# Walking an interface: a minibinder on diadenosine tetraphosphate hydrolase

The target is diadenosine tetraphosphate hydrolase from Actinomycetes, an enzyme that breaks down the dinucleotide Ap4A; the chain used here may be only one domain of it.

Target sequence: MCHLDRAPDDTVVFRDDDWACEIAPGFEVPGWYFLRLRRHALGWGGLEERELKSFGPLVQELMAALGLAFDAPARYLMTFGEAYPHFHAVITVRTDDIPPESRSGNILALRESLVDRDAAVARVPGVRAALAAVLTAGRP

The site combines a short strand (V13 to R15), an alanine-rich helix ending near T136, a neighboring helix carrying E61 and L68, and a closing loop from G138 to P140. It therefore offers small greasy surfaces beside charged ones.

The binder is a 93-residue minibinder, a small protein of strands and helices.

Starting binder sequence: SKIKIRDVGDVKIITAPEELSPEELAKIVAKEFGVDEEKIKEAIKIILSKGKVFEPSEDNPFVLIRGRTPDGSIRYAVFRGIEEVIKKIEALQ

Predicted complex (target, then binder):
């Protein structure tokens, strides 16, 4: 599962040595991504110091990028690890068209109704551009 | 002391603990994009001397954006300057 592919992939927002952000099988909803630790680790307690220290800043940058790319007033981060114990976070945008009863912890209940792989893949270039812009904000 | 590279599609984000020389940056860019190091070094020197985004040309196809991370590291975003990508990045800033 830990294949290191340096070539661009149409489902991948970014990869570095420690993390990958990508559309996951079964979760192909526009604006939904897995932030996956590339090294196999189980739960929060399995993270190395470098990984733990990079997680917060990376999430901050990614959430800003998603807010811009989707004009999304809210973004969620969820960690579970029961079905897929390899450490990862599920990240979703919350746009205004999401009904109030499906927001917060209920948003994943919309998964099957919102899955659209072609639409999800089509949004990846815009997310990449937003992330590149966020990462370079504060130009000298 | 460690240089980190993050791939954001066709954009390479290079984070270094301190400013890279044109030679160091050229070596990384040449490796990551598969281009001749000596040719790209002169382009990088020109881009860095201006201190901001440089529009691509046939003689220099790259855009380089330099900034700082909150912890004081230096960050470079490097990509081939295609108009569509530049427009998307500018529209979001």
């Amino acid at each position: 599962m830990c294949h290191l592919d340096r070539a661009p992939d149409d489902t991948v927002v970014f990869r570095d040595d420690d993390w990958a952000c990508e559309i996951a099988p079964g979760f192909e909803v526009p604006g939904w991504y897995f932030l996956r630790l590339r090294r196999h680790a189980l739960g929060w307690g399995g993270l190395e110091e470098r990984e733990l220290k990079s997680f917060g800043p990376l999430v901050q940058e990614l959430m800003a990028a998603l807010g811009l790319a989707f004009d999304a007033p809210a973004r969620y981060l969820m960690t579970f690890g029961e079905a897929y114990p390899h450490f990862h976070a599920v990240i979703t945008v919350r746009t205004d068209d999401i009904p109030p009863e499906s927001r917060s912890g209920n948003i994943l209940a919309l998964r099957e109704s919102l899955v659209d792989r072609d639409a999800a893949v089509a949004r990846v270039p815009g997310v990449r551009a937003a992330l590149a812009a966020v990462l370079t904000a504060g130009r000298p | 002391s460690k240089i980190k590279i993050r791939d954001v599609g066709d954009v390479k984000i290079i984070t270094a603990p301190e400013e890279l020389s044109p030679e160091e940056l050229a070596k990384i860019v040449a490796k990551e994009f598969g281009v001749d190091e000596e040719k790209i070094k002169e382009a990088i020197k020109i881009i860095l001397s201006k201190g901001k985004v440089f529009e691509p040309s046939e003689d220099n196809p790259f855009v380089l954006i330099r900034g700082r991370t909150p912890d004081g590291s230096i960050r470079y975003a490097v990509f081939r300057g295609i108009e569509e990508v530049i427009k998307k990045i500018e529209a979001l800033q």

In the starting model, the binder's strand 1 lay along the target's short strand, while its other strands and helix 3 covered the alanine-rich helix. Everything below, shapes and outcomes alike, was computed by a structure prediction model and has not been tested in the laboratory. Each candidate was compared with the baseline, the best design so far.

## Strands 1, 2 and 4 against the alanine-rich helix

The first candidate carried V8T + V11E. In the baseline, V8 on strand 1 packed against the target's F14, R128 and L131, and V11 on strand 2 against the target's A132. The pair was predicted to be strongly harmful. The model gave no placement it trusted, so new contacts could not be read. Both substitutions put polarity where greasy side chains had been, a likely reason, though the two cannot be separated.

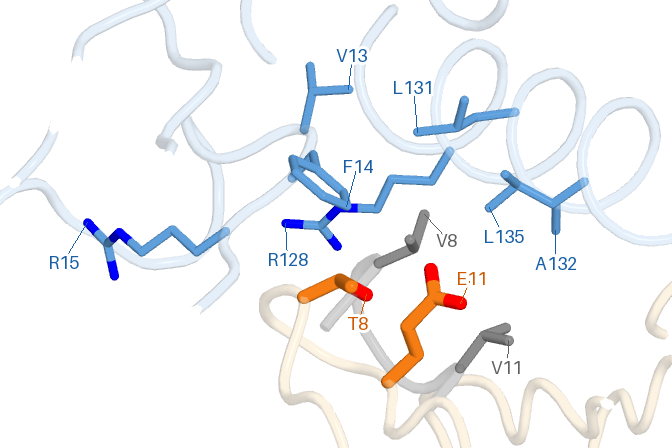
V8T and V11E near the target's F14, R128, L131 and A132, with the old side chains gray, the new ones orange and the target blue. Dashes in these pictures mark polar contacts in a single prediction; the text follows the consensus of the predictions, so the two can differ.

Next came V11M + A77M. V11 touched the target's A132, and A77 on strand 4 packed on the target's T136. This candidate, too, was predicted to be strongly harmful, again without a reliable pose. Methionine is greasy but longer than valine or alanine, so crowding may be to blame at either position or both.

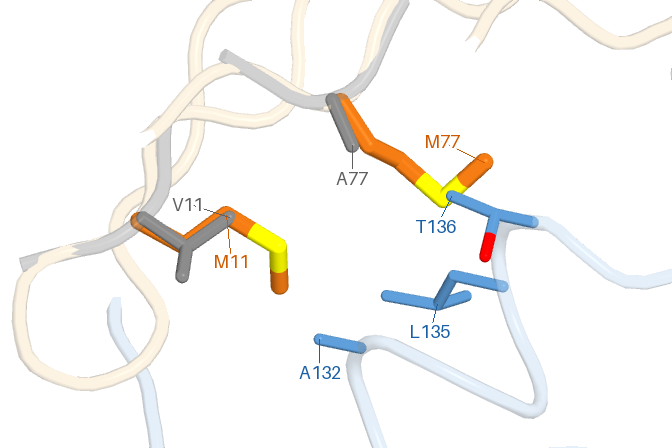
V11M and A77M near the target's A132, L135 and T136, with the variant laid onto the earlier design's pose.

The following candidate joined V11I + I44V. V11 again faced the target's A132; I44, on helix 2, had no steady contact with the target. The pair was predicted to be helpful, by a plain margin, and both substitutions were carried into the baseline. I11 kept the contact with A132, I13 now reached A132 as well, and R68 on strand 3 gained a backbone-to-backbone hydrogen bond with the target's G138 and packing on its P140. Isoleucine's slightly larger greasy surface may have helped, but I44V could also have contributed.

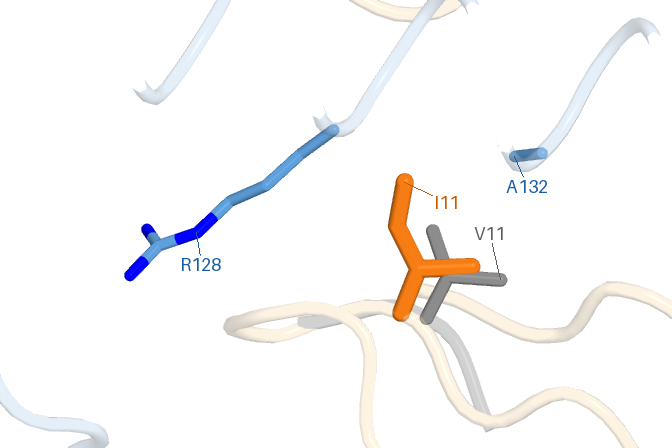
V11I beside the target's R128 and A132.

With that new baseline, I5V + R75V was tried. I5 on strand 1 only grazed the target's R15, D16 and D17, whereas R75 on strand 4 formed a salt bridge with the target's E61 and packed on its L135. The prediction was strongly harmful, with no dependable pose. Valine cannot pair with E61's charge, which makes R75V a reasonable suspect, but not a proven one.

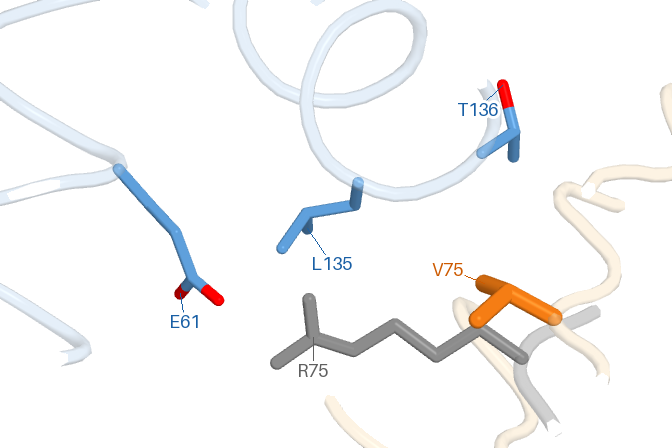
R75V near the target's E61, L135 and T136.

G9D + A77S followed. G9, in the loop after strand 1, made faint contact with the target's P8, V13 and R128, and A77 lightly touched the target's T136. Together they were predicted to be strongly harmful, and the binder could not be placed with confidence. Glycine has no side chain, so aspartate's added bulk may not have been tolerated; A77S remains a possible contributor.

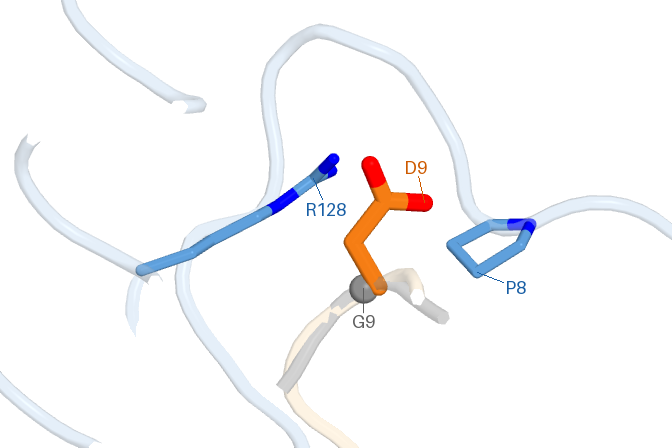
G9D near the target's P8 and R128, with the variant laid onto the earlier design's pose.

## The G9 loop, strand 1 and strand 3

V8I + E32Q returned to strand 1. V8 still packed on the target's F14, R128 and L131, while E32 on helix 1 had no steady contact with the target. The candidate was predicted to be harmless, about level with the baseline, which stayed as it was. I8 kept all three contacts and added the target's A132, while L92 on helix 3 exchanged the target's L68 and A133 for A129. One greasy side chain had replaced another of similar size, which may explain the small effect.

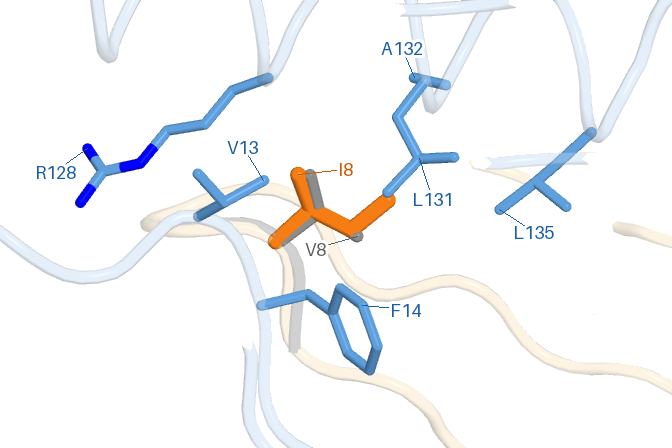
V8I near the target's F14, R128, L131 and A132.

Then came G9L + E32Y, at the glycine that brushed the target's P8, V13 and R128 and the glutamate that touched nothing on the target steadily. It was predicted to be strongly harmful, and no pose could be relied on. Leucine is far bulkier than glycine, a plausible cause, although tyrosine was also a large change.

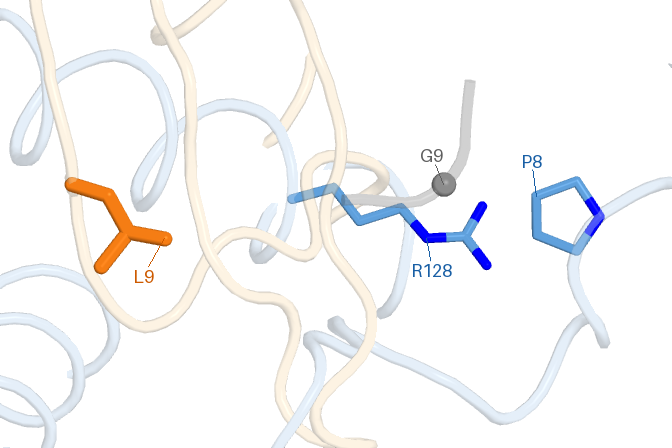
G9L near the target's P8 and R128, with the variant laid onto the earlier design's pose.

V8I reappeared, now with R68L. V8 had its usual three partners; R68 held the target's G138 through a backbone-to-backbone hydrogen bond and packed on the target's P140. This time the prediction was harmful, plainly so. I8 kept V8's contacts, but L68 only grazed G138, and the binder's R66 lost its packing on P140. Since V8I had been harmless alongside E32Q, R68L is the likelier source of the loss.

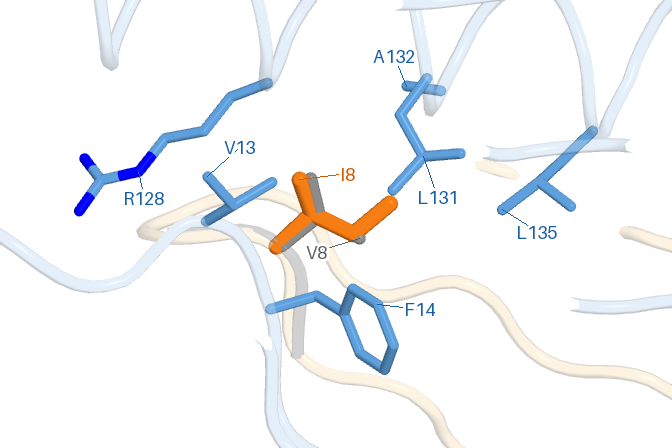
V8I, from the candidate that also carried R68L, near the target's F14, R128 and L131.

R68H + R75L changed two arginines at once: R68, at the target's G138 and P140, and R75, with its salt bridge to the target's E61 and packing on L135. The pair was predicted to be strongly harmful and left no trustworthy pose. Leucine, like valine earlier, has no charge to offer E61, but R68H may share the blame.

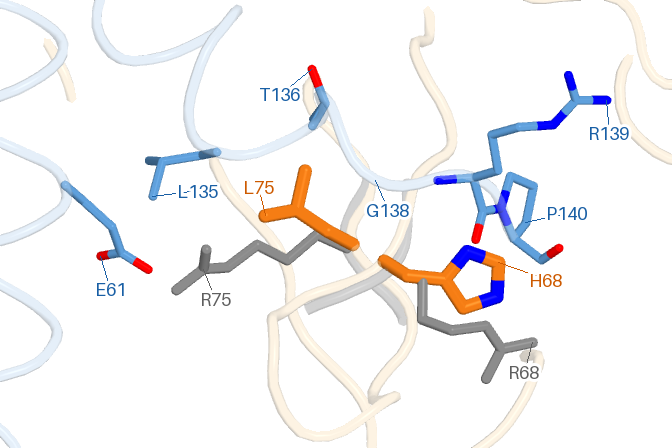
R68H and R75L near the target's E61, L135, G138 and P140, with the variant laid onto the earlier design's pose.

## The charged edge and helix 3

R6Y + K31R came next. R6 on strand 1 packed on the target's F14 and D16 and formed salt bridges with D16 and E61; K31 on helix 1 had no steady target contact. The outcome was predicted to be strongly harmful, with the pose no longer dependable. Tyrosine lacks the positive charge that suited those two acids, so R6Y is the likelier cause.

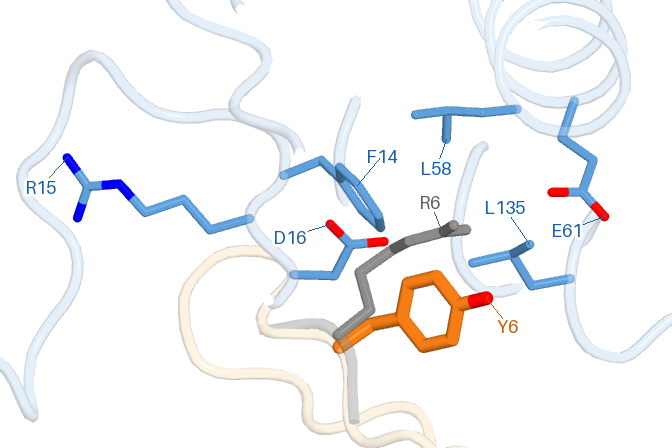
R6Y near the target's F14, D16 and E61.

In G9A + K88R, the glycine was the same one that lightly touched the target's P8, V13 and R128, and K88 on helix 3 packed on the target's A129. This was predicted to be strongly harmful, without a credible pose. Even alanine adds a side chain at G9, which may matter, but K88R was not tested apart from it.

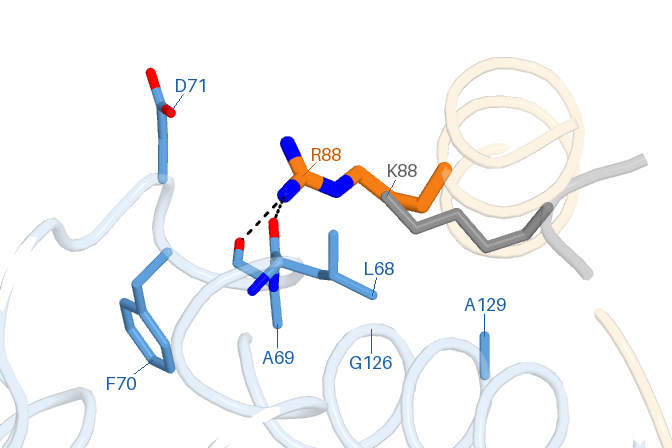
K88R near the target's L68, G126 and A129.

D7W + I89H paired strand 1 with helix 3. D7 made a backbone-to-backbone hydrogen bond with the target's R15, and I89 packed on the target's A133. The candidate was predicted to be plainly harmful. W7 kept the backbone bond and added packing on R15 and D16, yet H89 barely met T136, and the strand 3 contacts of R66 and R68 with G138 and P140 disappeared. Histidine's greater polarity may suit the alanine surface poorly.

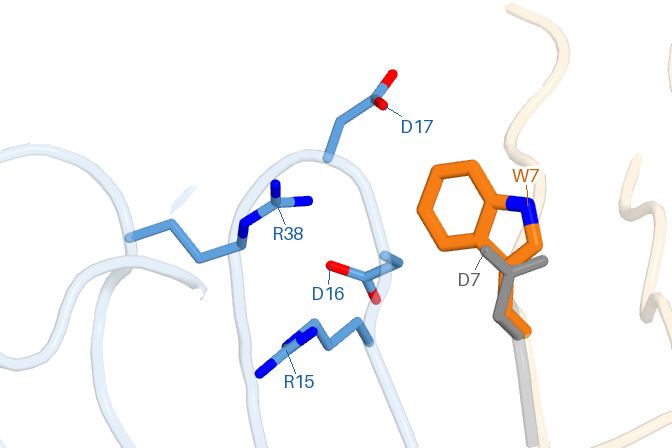
D7W near the target's R15, D16 and D17.

D7S + L92E touched the same two elements. D7 held its backbone bond to the target's R15, and L92 packed on the target's L68 and A133. The prediction was strongly harmful. S7 retained the backbone bond, while E92 had no steady contact; I89 lost A133, and R66 and R68 lost P140. A charged glutamate in a greasy spot is the likelier fault, though D7S cannot be cleared.

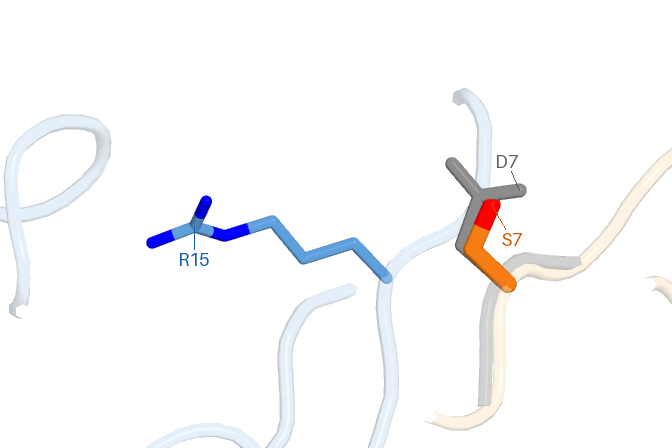
D7S beside the target's R15.

## Strand 3 and the end of helix 3

E32T + G67P combined a helix 1 residue without steady target contact and a strand 3 glycine that skimmed the target's T136, G138 and P140. It was predicted to be plainly harmful. P67 packed on T136 and G138, but V8 lost F14, and R66 and R68 lost P140. Proline is rigid and may have disturbed the strand, so local contact gained did not make up for contacts lost elsewhere.

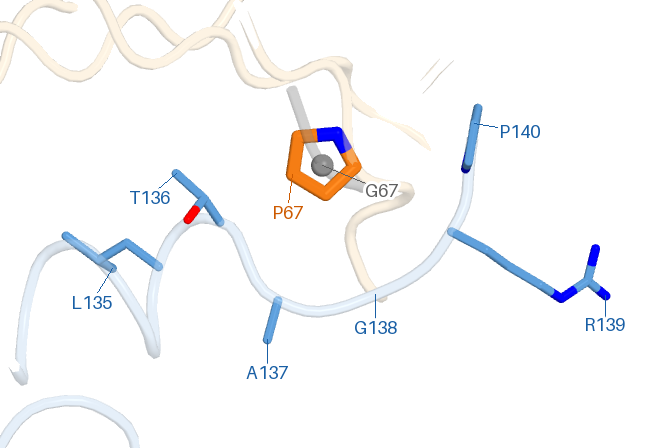
G67P near the target's T136, G138 and P140.

I5R + G9I came after it. I5 grazed the target's R15, D16 and D17, and G9 its P8, V13 and R128. The pair was predicted to be strongly harmful, with no pose worth reading. Isoleucine again put bulk in place of glycine, a possible reason, but the arginine at position 5 was changed at the same time.

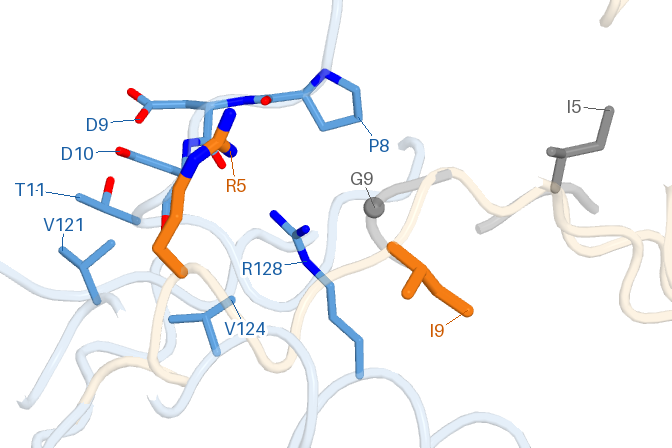
I5R and G9I near the target's P8, V124 and R128, with the variant laid onto the earlier design's pose.

K88L + L92F altered helix 3 at two places: K88 packed on the target's A129, and L92 on its L68 and A133. The candidate was predicted to be helpful, by a plain margin, and both substitutions entered the baseline. L88 now packed on P125, and F92 on L68, A69, A129 and A130, although I89 lost A133. Larger greasy contact from phenylalanine is a likely reason; the share owed to K88L is unknown.

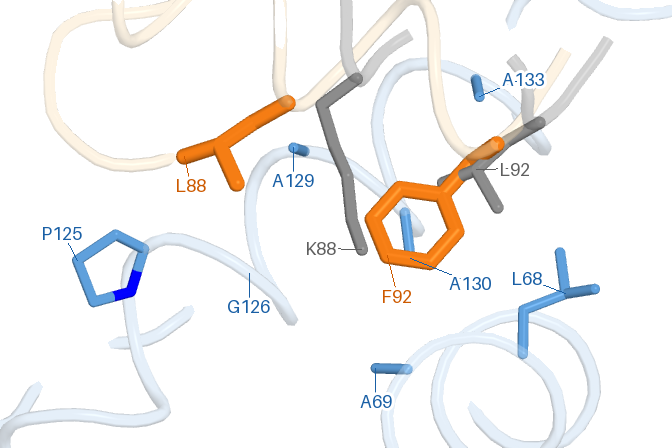
K88L and L92F near the target's L68, P125, A129 and A130.

This was the best design overall, carrying V11I, I44V, K88L and L92F, and it was predicted to be far better than the start.

Final binder sequence: SKIKIRDVGDIKIITAPEELSPEELAKIVAKEFGVDEEKIKEAVKIILSKGKVFEPSEDNPFVLIRGRTPDGSIRYAVFRGIEEVIKLIEAFQ

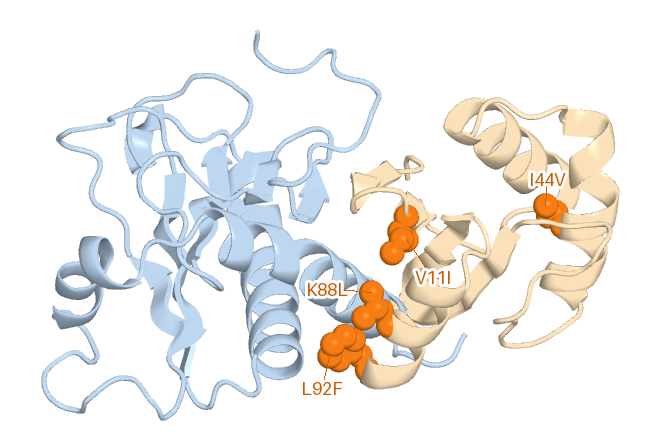
The whole final complex, with the target pale blue, the binder pale orange and the changed side chains as orange spheres.

## What this target wants from a binder

The predictions favor a greasy core over the target's alanine-rich helix. Position 8 accepted valine or isoleucine, and position 11 did best with isoleucine; candidates with polar or longer side chains there fared badly, though always with a second change. On helix 3, an aromatic side chain at 92 and leucine at 88 did well together, while glutamate at 92 accompanied a large loss.

Around that core, the predictions favor positive charge facing the target's acids: R6 toward D16 and E61, and R75 toward E61. Every candidate that removed either charge fell far behind. R68 is best kept for the G138 to P140 loop, where its side chain in the final model also hydrogen-bonded to the backbone of R139. K4 sat near the target's R50, a like-charge pairing that was never tested.

Finally, G9 is best left as glycine: aspartate, leucine, alanine and isoleucine all came with large predicted losses, though never alone. Proline at 67 is also best avoided, with the same caution. D7's backbone bond survived both substitutions tried there, so those losses may lie with their partners on helix 3.